The target was a thioesterase domain-containing protein from Hyphomicrobiales.

Target sequence: MGLLAGAALVLPSLPAEAKTQQAAMPPNATSPHQADVYLLRGFADIFSTGIDEIGAELQAAGVNAHVQGHAAWRLVLNRIVADQQKNGHLPVVLIGHSLGANAAIYIAEELERRGIAVDYMATFAATGPDPLPGNVRRVVNFYFKQHGWGLPLVPGPRFHGHLENRDFSNAKDVGHFNIEKQRPLQAEVVRDVLAVVNAD

Starting antibody Fv, with the heavy (HC) and light (LC) chains each numbered sequentially: VH: EVQLVQSGAEVKKPGESLKISCKGSGYSSIDSVIGWVRQMPGKGLEWMGIISVYLGLSRYSPSFQGQVTISADKSITTAYLQWSSLKASDTAMYYCARLIHILNGALYDLWGQGTLVTVSS VL: DIVMTQTPLSSPVTLGQPASISCRSSQSLDLFLGVNQLSWLQQRPGQPPRLLIYEASIRFSGVPDRFSGSGAGTDFTLKISRVEAEDVGVYYCMQTRQTPLTFGGGTKVEIK

All structures and binding outcomes described here were predicted by computation, and none was measured.

In round 1, the variant with HC S28F and HC D31S was predicted to associate with the target far less readily than the starting design. Within CDR-H1, HC Ser28 had made no steady contact, whereas HC Asp31 had rested against target Trp149 and hydrogen-bonded to the backbone of target His176. The variant could not be placed reliably. Losing the aspartate was a plausible cause, but the two replacements were not tested separately.

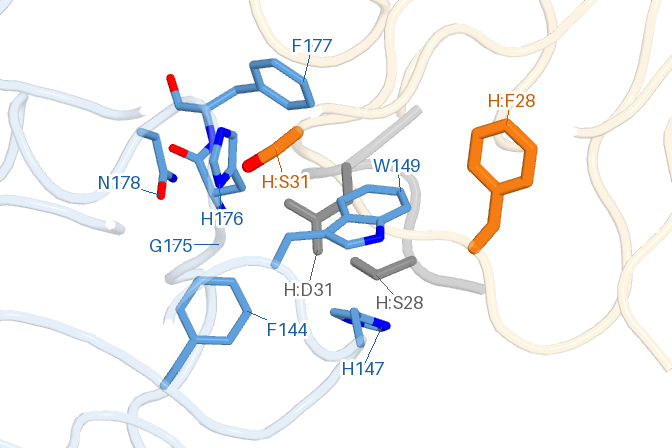
HC S28F and D31S overlaid on the earlier pose, with old side chains in gray, new ones in orange and target residues, including Trp149 and His176, in blue. These views use one predicted model apiece and draw its polar contacts as dashes; the discussion ignores those that don't recur across predictions.

In round 2, HC I30T made predicted binding much weaker. HC Ile30 of CDR-H1 had lain against target Asp173 and Gly175, and no dependable pose emerged with threonine. Threonine is similarly branched but smaller and more polar, which suggested that this target loop needed a larger nonpolar partner.

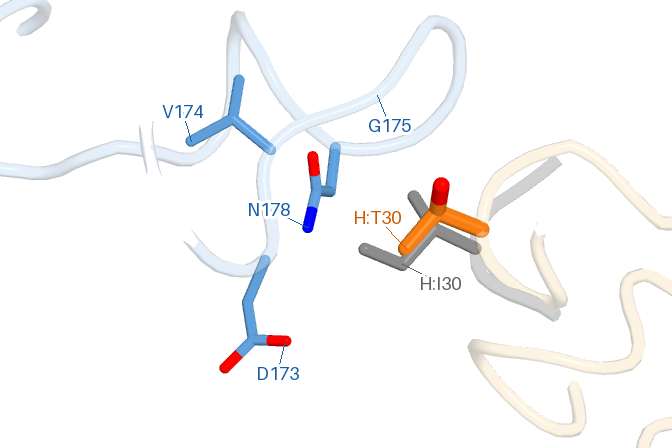
HC I30T overlaid on the earlier pose, beside target Asp173, Val174, Gly175 and Asn178.

The LC D30E variant of round 3 was predicted to bind far more strongly, and it became the running best. This CDR-L1 residue only grazed target Arg74, whether as aspartate or as the longer glutamate, and nearby LC Leu33 lost its packing against target Trp73. The contacts did not explain the gain.

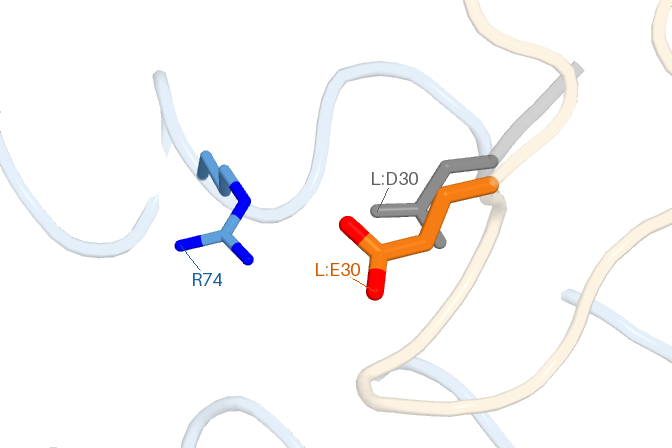
LC D30E beside target Arg74.

When it came to HC I50A in round 4, modelled binding got much worse. HC Ile50 of CDR-H2 had packed against target Phe47, as HC Val33 and HC Ser52 did from the start. The variant had no reliable pose, but shortening the side chain to a methyl group probably left a gap beside that aromatic ring.

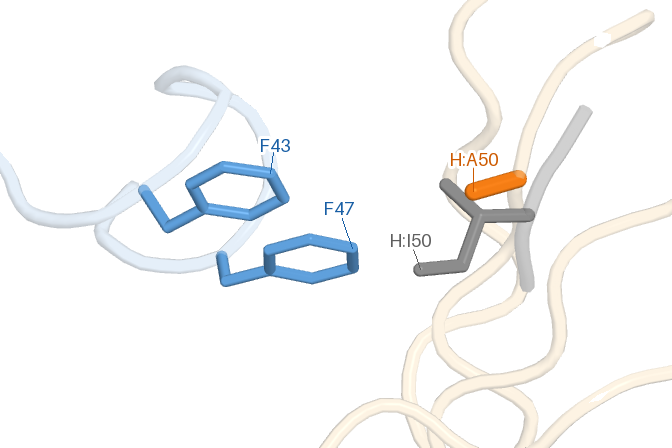
HC I50A with target Phe43 and Phe47.

In round 5, HC L103G made the antibody a tighter predicted binder than the running best and was carried forward. HC Leu103 of CDR-H3 had used its backbone to hydrogen-bond with target Asn102, Thr127 and Gly128, and glycine kept the bonds to Asn102 and Thr127. Elsewhere, HC Ile30 lost contact with target Val174 and Gly175, and HC His101 lost its hydrogen bond to target Ser98. These losses did not account for the improvement, although the surviving backbone bonds suggested that the leucine side chain was dispensable.

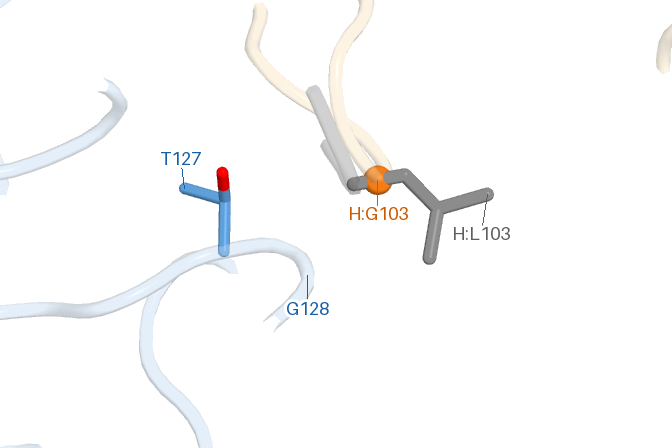
HC L103G near target Thr127 and Gly128, with the earlier binder overlaid on the new pose.

With HC G103A and HC A106V swapped in for round 6, the antibody ended up a weaker predicted binder. HC Ala103 still bonded through its backbone to target Asn102 and Thr127, though its backbone-to-backbone partner shifted from Thr127 to Gly128. HC Val106 met target Phe43 as alanine had. However, HC His101 came away from that ring, and the hydrogen bonds from HC Asp31 to target His176 and from HC Asn104 to target Asn102 disappeared. Extra bulk at either position may have nudged CDR-H3 out of place.

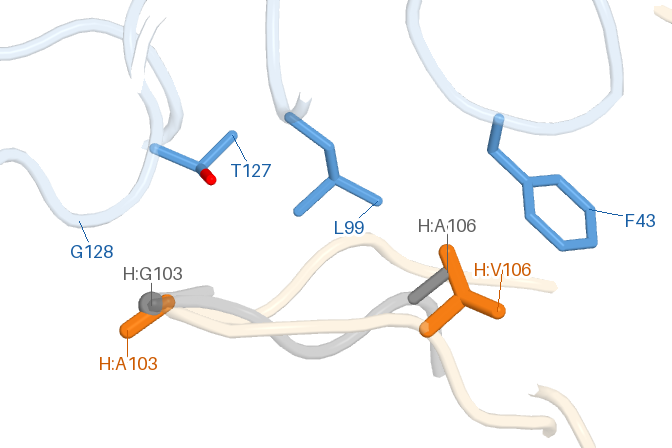
HC G103A and A106V with target Phe43, Leu99, Thr127 and Gly128.

In round 7, the variant with HC R98I and HC N104T was computed to associate far less readily than the running best. Of these CDR-H3 residues, HC Arg98 had lacked a consistent target contact, while HC Asn104 had hydrogen-bonded to target Asn102. No trustworthy pose was obtained. The shorter threonine might have failed to reach its partner, or removing the arginine might have unsettled the base of the loop.

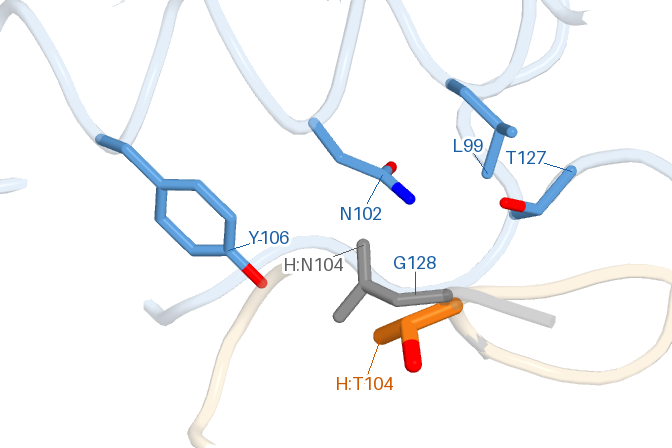
HC N104T among target Leu99, Asn102, Tyr106, Thr127 and Gly128.

In round 8, HC N104Y made computed binding much weaker. Tyrosine gave up the hydrogen bond to target Asn102, instead lying against target Gly128 and bonding to target Asp130. Contacts also appeared between HC Ile30 and target Gly175, HC Gly103 and target Gly128, and LC Leu33 and target Tyr106. Their failure to compensate suggested that a compact amide bonded to target Asn102 suited this site better than a large ring.

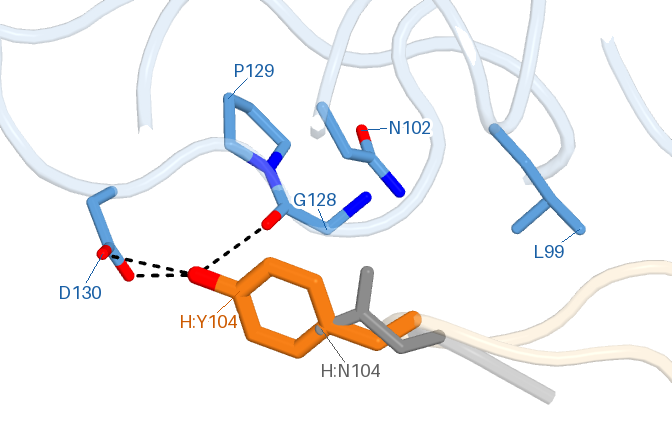
HC N104Y with target Asn102, Gly128, Pro129 and Asp130.

The HC I30N variant of round 9 was expected to bind less strongly. Isoleucine had packed against target Asp173, whereas asparagine only brushed target Asp173, Val174, Phe177 and Asn178. Together with the threonine result, this pointed to a need for close nonpolar packing, even beside polar target residues.

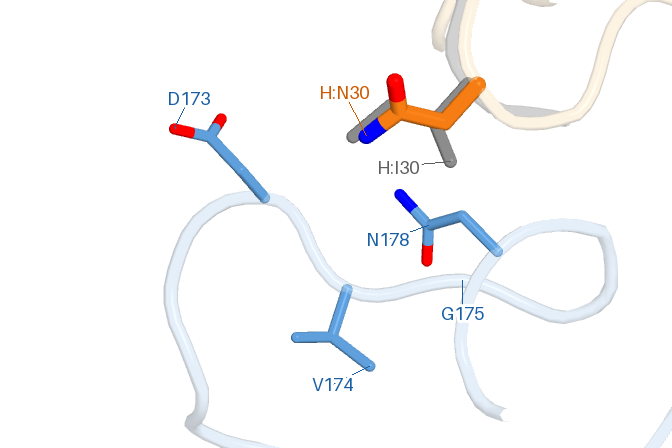
HC I30N beside target Asp173, Val174, Gly175 and Asn178.

As for HC L55V in round 10, predicted binding stayed about where it was, and the running best kept leucine. Both side chains at this CDR-H2 position leaned on target Lys181. Lysine offers a long aliphatic stem, and apparently either hydrophobic residue could cover enough of it.

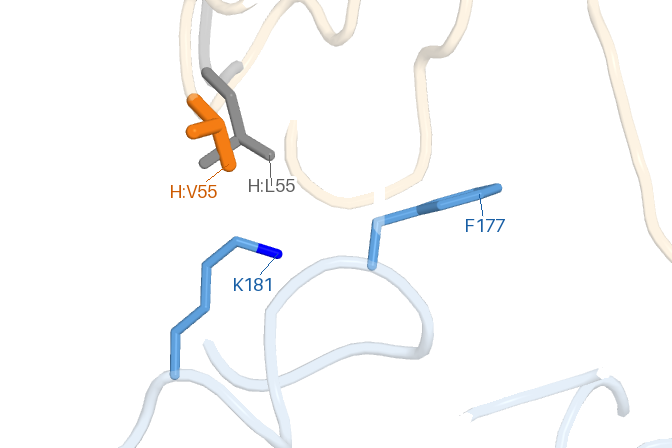
HC L55V with target Phe177 and Lys181.

In round 11, HC I100G with LC F32Y made the antibody a far looser predicted binder than the running best. HC Ile100 of CDR-H3 had contacted target Trp149, and LC Phe32 of CDR-L1 had nestled among the target's helical residues Trp73, Asn102, Ala103 and Tyr106. The variant's position could not be established with confidence. Glycine removed a packing side chain and tyrosine added a hydroxyl to a largely nonpolar site, so either could have been responsible.

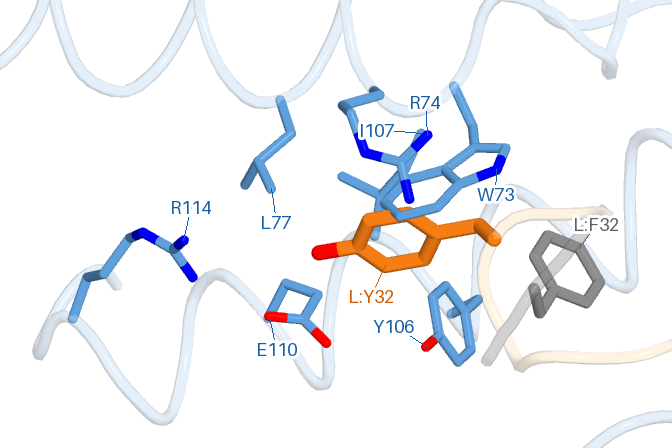
LC F32Y overlaid on the earlier pose, near target Trp73, Leu77, Tyr106 and Ile107.

Swapping in HC I100W for round 12 left the antibody a weaker binder in the prediction. Tryptophan packed against target Trp149 just as isoleucine had, so the contacts offered no clear explanation. The large, flat ring may simply have fitted less well than a compact aliphatic group.

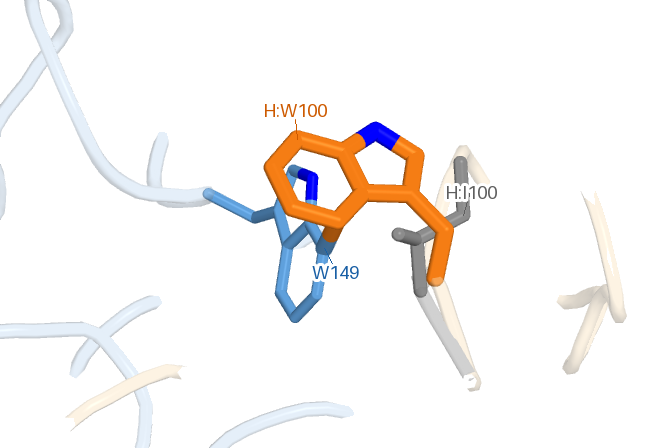
HC I100W beside target Trp149.

In round 13, the variant with HC D31G and LC R97Y was predicted to associate far less readily than the running best. HC Asp31 had engaged target Trp149 and the backbone of target His176, while LC Arg97 of CDR-L3 had only skimmed target Ala71. As in round 1, replacing the aspartate coincided with the loss of a reliable pose. This hinted at its importance, though a second replacement again clouded the interpretation.

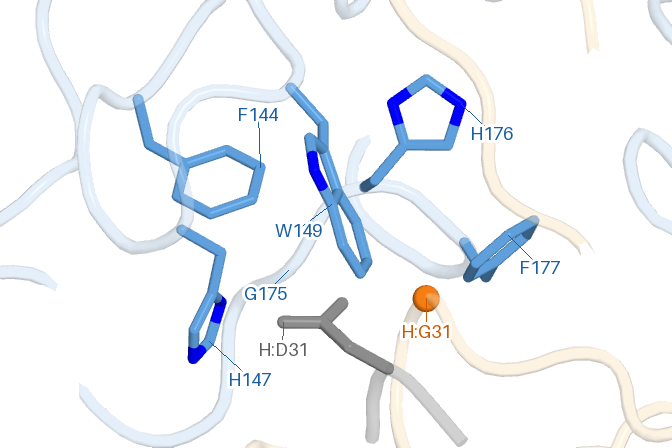
HC D31G overlaid on the earlier pose, near target Phe144, His147, Trp149 and His176.

In round 14, HC H101I with LC L33P made modelled binding stronger, and both entered the running best. HC His101 had touched target Phe43, Leu99, Thr127, His176 and Phe177, of which isoleucine retained Phe43, Leu99 and Thr127. In CDR-L1, a backbone hydrogen bond from LC Leu33 to target Tyr106 gave way to proline packing against target Trp73 and Tyr106. HC Ile30 also regained target Gly175. Isoleucine may have suited its hydrophobic neighbors, and proline can stiffen a loop while stacking against aromatic rings, but their contributions were not separated.

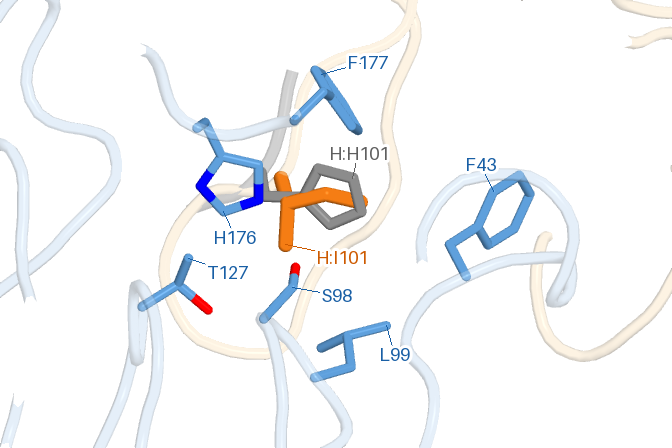
HC H101I among target Phe43, Ser98, Leu99, Thr127, His176 and Phe177.

The HC R59S variant of round 15 was expected to bind about as strongly as the running best and was not adopted. HC Arg59 of CDR-H2 had hydrogen-bonded to the backbone of target Ala44 and lain against target Ile46, whereas serine scarcely reached Ile46. The arginine's contacts therefore seemed to bring little net benefit.

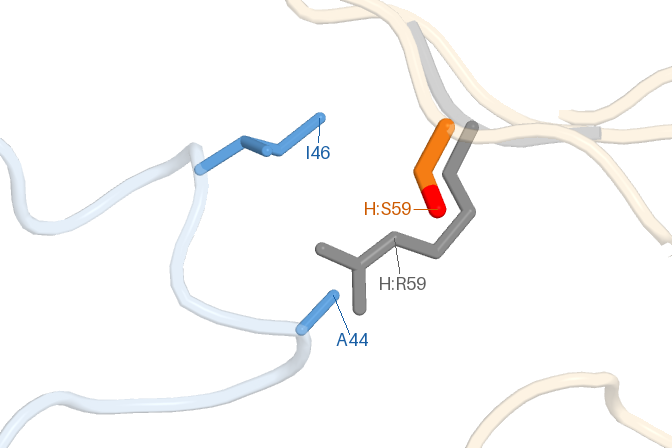
HC R59S with target Ala44 and Ile46.

When it came to HC L57F with HC G103N in round 16, predicted binding remained about the same, and neither was kept. HC Phe57 of CDR-H2 preserved leucine's contact with target Ile46 and added target Thr49. HC Asn103 retained glycine's backbone bonds and gained a bond to target Gly128, while HC Ile101 reached target Phe177. The added contacts may have mattered little, or the replacements may have offset each other.

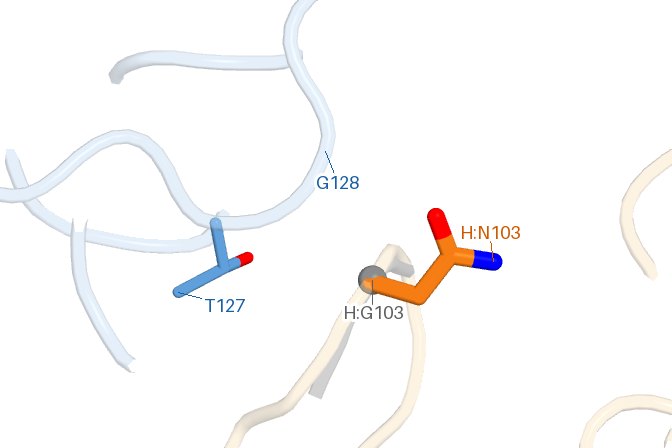
HC G103N beside target Thr127 and Gly128.

The best design overall carried LC D30E, HC L103G, HC H101I and LC L33P, and it was predicted to bind far more strongly than the starting design, with a confidently modelled interface.

Final sequences: VH: EVQLVQSGAEVKKPGESLKISCKGSGYSSIDSVIGWVRQMPGKGLEWMGIISVYLGLSRYSPSFQGQVTISADKSITTAYLQWSSLKASDTAMYYCARLIIIGNGALYDLWGQGTLVTVSS VL: DIVMTQTPLSSPVTLGQPASISCRSSQSLELFPGVNQLSWLQQRPGQPPRLLIYEASIRFSGVPDRFSGSGAGTDFTLKISRVEAEDVGVYYCMQTRQTPLTFGGGTKVEIK

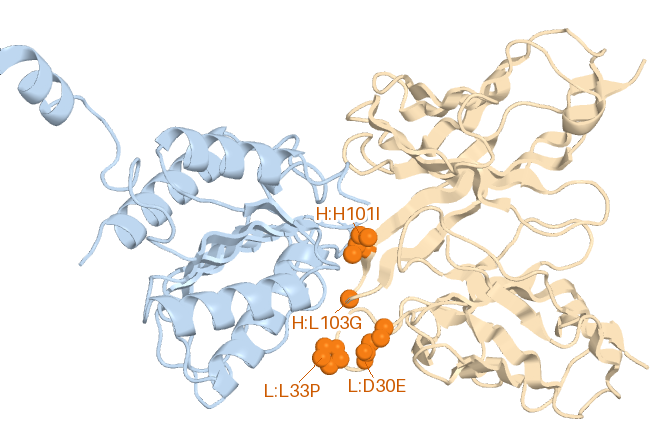
The whole final complex, with the target in pale blue, the binder in pale orange and the side chains that differ from the start as orange spheres.

Taken together, the predictions favored a binder that covered the target's aromatic residues with mostly nonpolar side chains. Target Phe43 was met by HC Leu99, HC Ile101, HC Ala106 and LC Leu101, and target Phe47 by HC Val33, HC Ile50 and HC Ser52. HC Ile100 lay against target Trp149, while LC Phe32 and LC Pro33 covered target Trp73 and Tyr106. Single replacements supported a medium-sized aliphatic residue, isoleucine, at HC positions 30, 50 and 100.

Among polar features, the predictions favored HC Asn104 bonded to target Asn102 and, less certainly, HC Asp31 bonded to the backbone of target His176. HC position 103 worked through its backbone, with glycine preferred to leucine and asparagine tolerated in a paired replacement. Glutamate was strongly preferred to aspartate at LC position 30 for no evident structural reason, while HC positions 55 and 59 accepted smaller residues.

The predictions argued against small polar residues at HC position 30, truncation at HC position 50 and large aromatic rings at HC positions 100 and 104. Extra contacts alone did not signal stronger predicted binding.